The target is ribonuclease T2 from placental mammals (Eutheria).

Target sequence: WKKLIMVHHWPPTVCKEAENDCSNPPDYWTIHGLWADKAEDCNRSWHFNLEEIKDLLPEMKMYWPDVIHRSPNCSHFWKHEWEKHGTCVAQLATLSSEKKYFSKILDLYKQLDLNSVLQKLGIKPSLNYYQIADIKDALASIYGVMPKVQCLPPEKNEDVQTIGQIELCFTKDLVLENCTHPGFPASLKQKARWADEADSAGLEVCADGPAFYPPPPRETR

Starting binder sequence: MSARLYRRFERSLRNARDLLDEIRRVFGERGATPLEQALLDESSALLEETEAALRRSEGATGPRGRRAARYIRRQISRLRRLARRLLDEYQDRQ

All structures and binding effects here are computed estimates, and none has been tested in the lab.

## Mutant 1: R80Q + R84Y

Is R80Q + R84Y predicted to make the starting design a weaker binder?

Result: Yes, weaker in the model. Both swaps remove a positive charge from the binder's third helix. Neither the start nor the mutant can be placed reliably on the target, so contacts offer no explanation. The start remains the current lead.

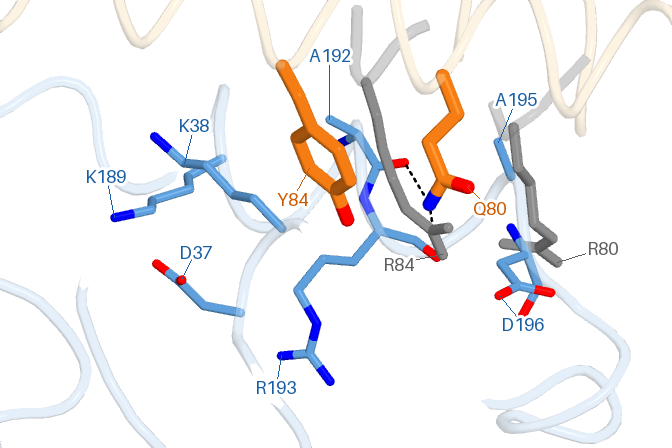
R80Q + R84Y near target K38, A195 and D196, with old side chains in gray, new ones in orange and target residues in blue. In every panel, a dashed line is a polar contact in that particular model; only those that persist from model to model count as bonds in the text.

## Mutant 2: L5T + Q91L

If L5T + Q91L were built, would we expect it to beat the current lead at binding?

Result: Most likely, yes. The model now finds a definite binding position. L91, near the end of helix 3, rests against the target's G183 and F184, while T5 in helix 1 makes no consistent contact. Leucine is a natural partner for a phenylalanine ring, though the swaps come together and neither can claim the gain. Both carry forward.

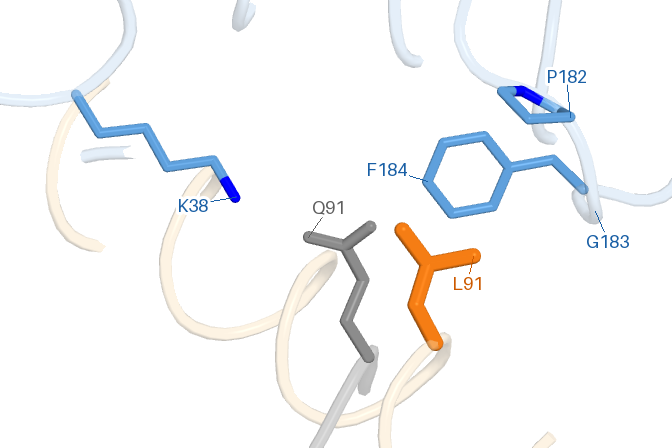
Q91L beside target P182, G183 and F184.

## Mutant 3: A16G + S77Q

What is the predicted verdict on A16G + S77Q: tighter, looser or the same binding?

Result: About the same. In helix 1, A16 leans on the target's W194, and glycine, lacking the methyl group, only grazes it. In helix 3, S77 has no regular partner, while Q77 brushes target K84. The binder's R84 also gains a salt bridge to target D196. These small shifts may offset each other, and the lead stays.

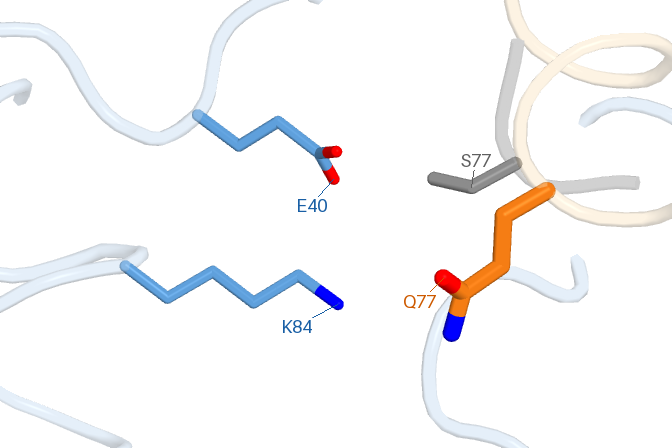
S77Q with target E40 and K84.

## Mutant 4: S2P + R80Q

Which word fits the modeled binding of S2P + R80Q: stronger or weaker?

Result: Neither; about equal. The binder's R80 lies against target W194, hydrogen-bonds to its backbone and pairs with target E197. Glutamine gives up that salt bridge but keeps both W194 contacts and meets A195, suggesting the charge is dispensable at this stage. P2, in the opening loop, skims target E19, where serine had no stable contact. A salt bridge from binder E22 to target K191 disappears. Neither swap is kept.

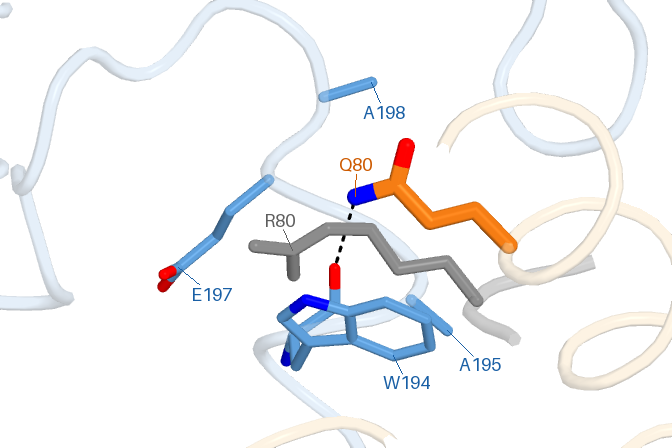
R80Q next to target W194, A195 and E197.

## Mutant 5: R11F + L79Y

Is predicted binding better after R11F + L79Y, or not?

Result: No, it's worse. In the lead, R11 in helix 1 rests on target P153, and L79 in helix 3 just reaches target W194. With aromatic rings at both positions, the model cannot settle on a placement. The rings may fit poorly or disturb the binder's fold, but the contacts can't tell us. The lead stands.

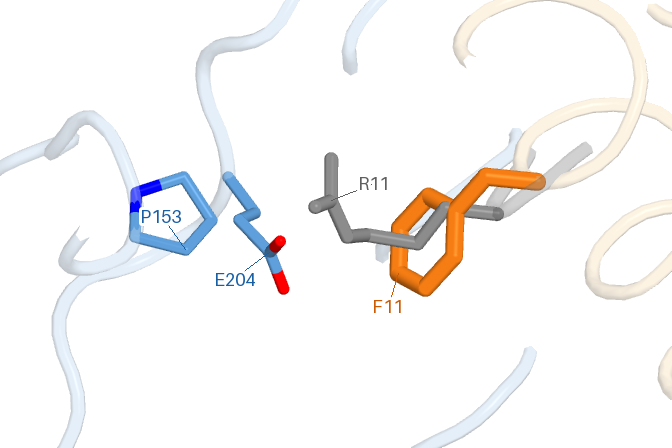
R11F near target P153 and E204.

## Mutant 6: A83I + Q94L

Would you expect A83I + Q94L to weaken the binder's hold on the target?

Result: Yes, the prediction is weaker binding, with no dependable placement. A83 in helix 3 sits at the edge of target W194 and A195, where a branched isoleucine may be too bulky. The binder's last residue, Q94, hydrogen-bonds to the backbone of target G183, something a leucine side chain cannot do. Either could matter, and both are dropped.

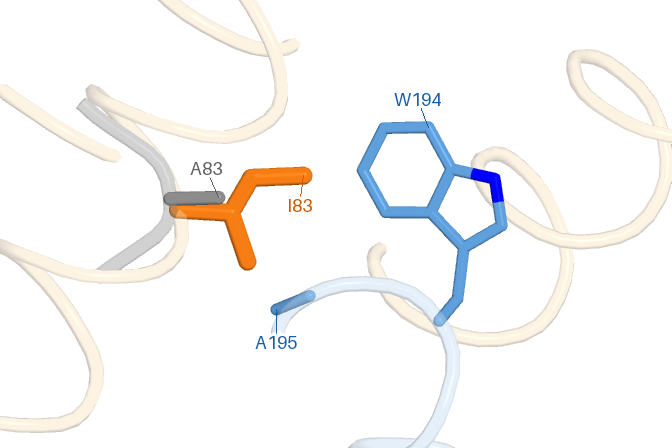
A83I beside target W194 and A195.

## Mutant 7: A16G + R80K

Assuming A16G + R80K were made, would it be expected to outbind the current lead?

Result: Probably not; they'd be about even. G16 again makes only a glancing contact with target W194. K80 keeps arginine's contacts with that residue, touches target A195, and replaces the salt bridge to target E197 with a hydrogen bond to its backbone. The bridge from binder E22 to target K191 goes too. Position 80 seems to accept several long polar side chains in this lead, which stays unchanged.

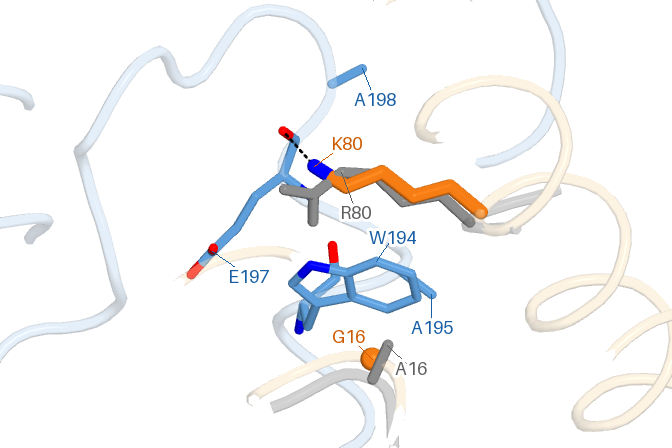
R80K + A16G around target W194, A195 and E197.

## Mutant 8: S43F + Y90F

Tighter, looser or the same: what does the model say about S43F + Y90F?

Result: Looser, and the predicted placement becomes uncertain. Y90 in helix 3 nestles against the target's F184, P185 and L188. Phenylalanine keeps the ring and loses only a hydroxyl, so those contacts don't readily explain the drop. S43 in helix 2 has no lasting target contact, and a large ring there might upset the binder's own structure. The lead holds.

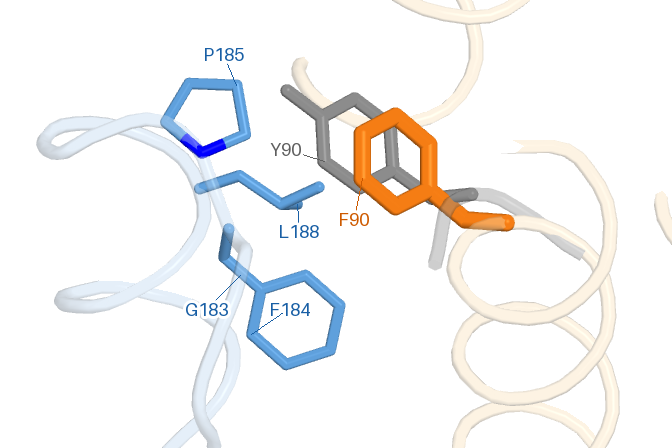
Y90F with target F184, P185 and L188.

## Mutant 9: D18A + S77L

Pick the word for the predicted binding of D18A + S77L: stronger or weaker?

Result: Stronger. In helix 1, D18 only grazes target K191, whereas alanine settles against it. Leucine at 77 reaches target D199 and S200, which serine does not. Both swaps add nonpolar contact, a plausible source of the gain, though their shares can't be separated.

Elsewhere, binder T5 gains hydrogen bonds to target E19, and binder R8 bonds to the backbone of target K16. The bridge from binder E22 to target K191 is lost. This mutant becomes the current lead.

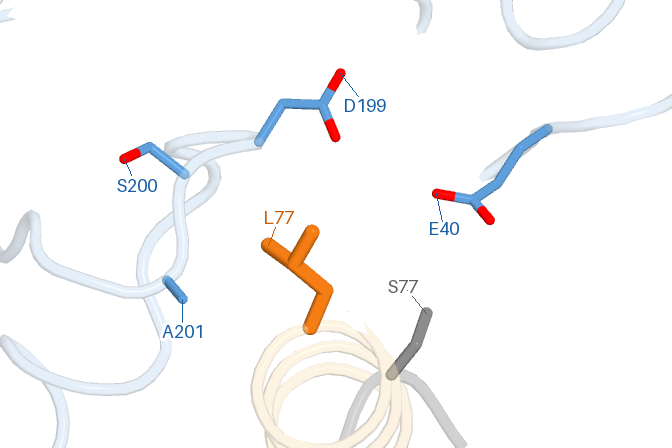
S77L beside target D199, S200 and A201.

## Mutant 10: S12V + R81Q

Does modeled binding improve after S12V + R81Q, or not?

Result: No, it's far worse, and the binder has no clear position on the target. S12 in helix 1 hydrogen-bonds to target W194 through both backbone and side chain; valine adds bulk and removes the hydroxyl. R81 in helix 3 forms a salt bridge with target E40, despite sitting near the like-charged target K84; glutamine cannot supply that charge. Either loss could be costly, and neither swap is kept.

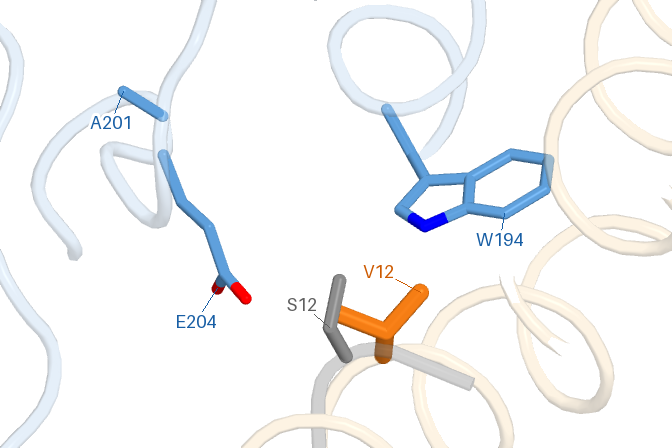
S12V among target W194, A201 and E204.

## Mutant 11: R11I + I76M

Does R11I + I76M make for a weaker binder in the prediction?

Result: Yes, a weaker one is predicted. I11 still touches target P153 but loses arginine's hydrogen bond to the backbone of P154. In helix 3, I76 sits against target A201, while methionine leaves it and only brushes W194. The backbone hydrogen bonds linking binder T5 and R8 to target E19 and K16 also vanish, suggesting that helix 1 is less well seated. The lead stays.

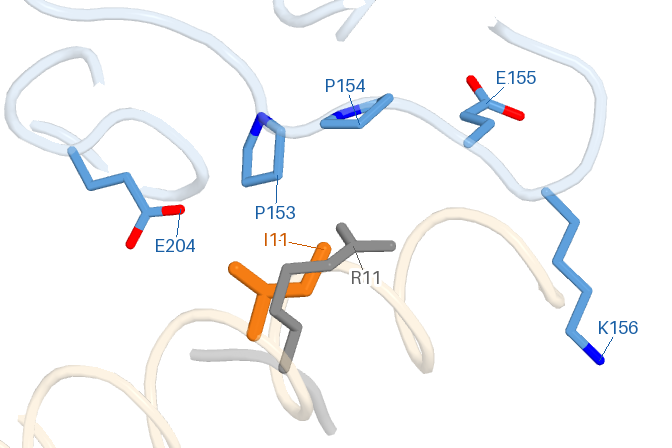
R11I near target P153, P154 and E155.

## Mutant 12: T5I + R80K

If someone built T5I + R80K, would we expect it to bind better than the current lead?

Result: Probably not; it would fall short. I5 touches target E19 but loses threonine's hydrogen bonds to it. R80 by now bonds to the backbones of target W194, S200, A201 and L203, and lysine keeps only the W194 link. Arginine's broad tip can serve several acceptors at once, which may explain why R80K was tolerated before this network formed, though T5I could also be responsible.

Binder R4 gains a salt bridge to target E19, while binder R8 and R73 lose theirs to target E155 and E17. Both swaps are set aside.

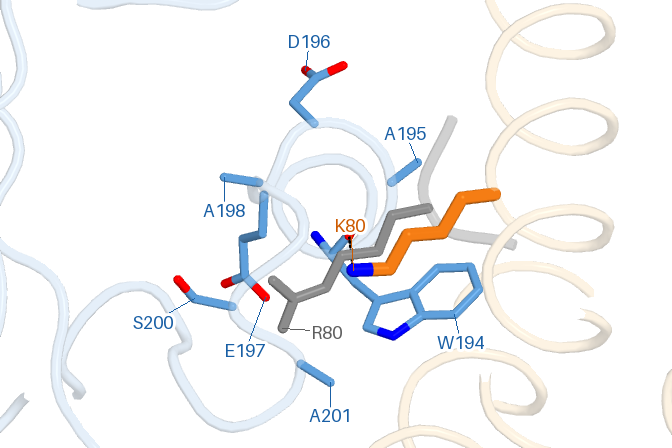
R80K with target W194, S200 and A201.

## Mutant 13: R8M + E48D

What is the computed verdict on R8M + E48D: tighter, looser or the same?

Result: Much tighter in the model. R8 in helix 1 pairs with target E155 and bonds to the backbone of K16, but also sits close to that lysine's positive charge. Neutral, flexible methionine avoids the repulsion and lies against target E17 and G202.

Binder F9 now meets target A201, and binder S12 and R73 bond to the backbones of target A201 and D199. In exchange, R73 loses its bridge to target E17, and R80 no longer rests against A201. Position 48, in helix 2, has no regular target contact either way, so R8M is the likelier cause, though it isn't tested alone. Both swaps join the lead.

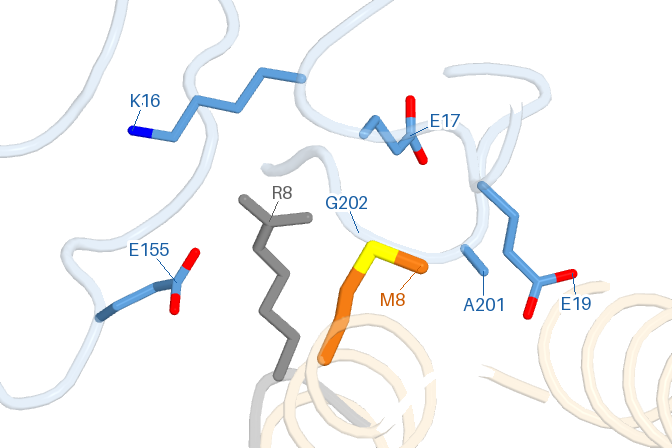
R8M among target K16, E17, E155 and G202.

## Mutant 14: I23V + L87D

Stronger or weaker: which describes the expected binding of I23V + L87D?

Result: Far weaker, by prediction. L87 in helix 3 fills a nonpolar patch formed by target F184, L188 and A192. Aspartate leaves L188 and A192 and bonds to the backbones of G183 and F184, probably a poor trade for a buried leucine. In helix 1, I23's light touch on target L188 becomes a V23 contact with F184.

Binder E22 regains its bridge to target K191 but loses hold of S187, and binder R73 loses its backbone bond to target D199. The lead is unchanged.

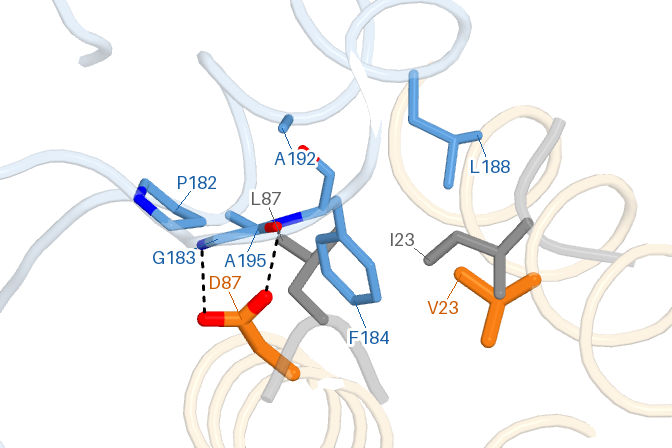
L87D + I23V around target G183, F184, L188 and A192.

## Mutant 15: R4Q + N15Q

Is binding predicted to be better after R4Q + N15Q, or not?

Result: No, it's much worse. Both sites are in helix 1. R4 forms a salt bridge with target E155 and bonds to the backbone of K16; glutamine touches target E19 and E155 but makes neither bond. Q15 keeps asparagine's contact with target W194 and its hydrogen bond to E204, which points suspicion toward R4Q.

Helix 3 changes too: binder R73 loses its bonds to target D199, and binder R84 switches its salt bridge from target E197 to E40. Neither swap goes forward.

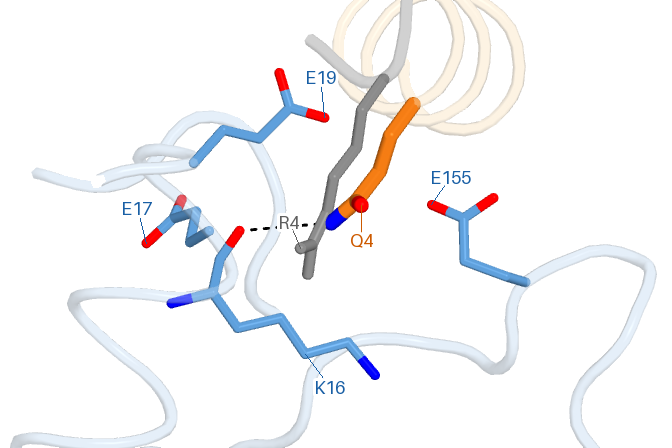
R4Q near target K16, E19 and E155.

## Mutant 16: M8L + A69I

Should we expect M8L + A69I to leave the binder weaker against the target?

Result: Yes, far weaker in the model. Leucine at 8 touches target P153 instead of methionine's partners, E17 and G202. Binder F9 and S12 lose their links to target A201, and binder R73 loses its backbone bond to target D199, although binder Q94 gains one to target G183.

Position 69 in helix 3 stays clear of the target, but an indirect effect is possible. The likelier reading is that position 8 needs methionine's slim, unbranched reach as well as its neutrality. The lead stays.

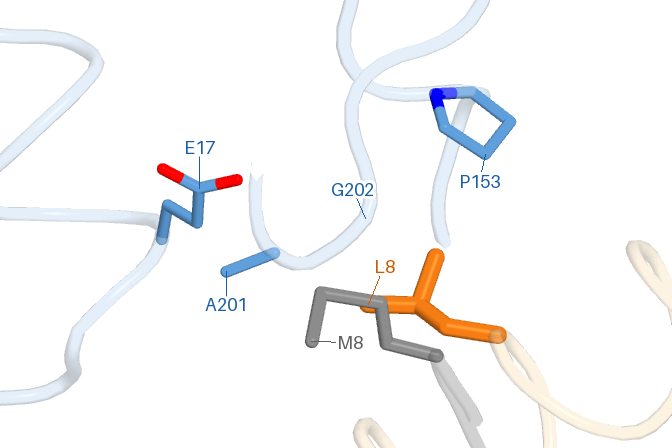
M8L among target E17, P153, A201 and G202.

## What this target wants

The best design is mutant 13, carrying L5T + R8M + D18A + E48D + S77L + Q91L. It is predicted to bind far better than the start, with a confidently modeled interface.

Final binder sequence: MSARTYRMFERSLRNARALLDEIRRVFGERGATPLEQALLDESSALLDETEAALRRSEGATGPRGRRAARYIRRQILRLRRLARRLLDEYLDRQ

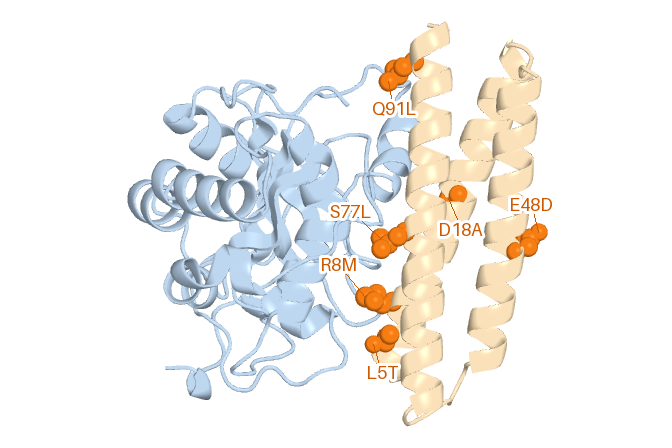
The whole final complex, with the target in pale blue, the binder in pale orange and side chains that differ from the start as orange spheres.

The predictions favor a binder whose first and third helices close around the target's W194. Binder S12, N15, A16, L19, L79 and R80 all meet that residue. The favored side chains include a small hydroxyl-bearing one at 12 and an arginine at 80, where it can bond to several target backbone groups.

Nonpolar contact extends to either side. Binder L87, Y90 and L91 cover the target's F184 patch, and A18 rests against target K191. Binder M8, F9, I76 and L77 line the target loop from D199 to G202, with methionine apparently suiting position 8 better than arginine or leucine.

Around these contacts, the models favor complementary charges. Binder R4 and R7 pair with target E155, R73 with target D199, R81 with target E40, R84 with target E197, and D88 with target K38.

The predictions argue against a charge at binder position 87, neutralizing R4 or R81, replacing R11 with a nonpolar residue, and adding bulk at 12, 79 or 83. Because every swap comes paired with another, these preferences remain inferences about each position.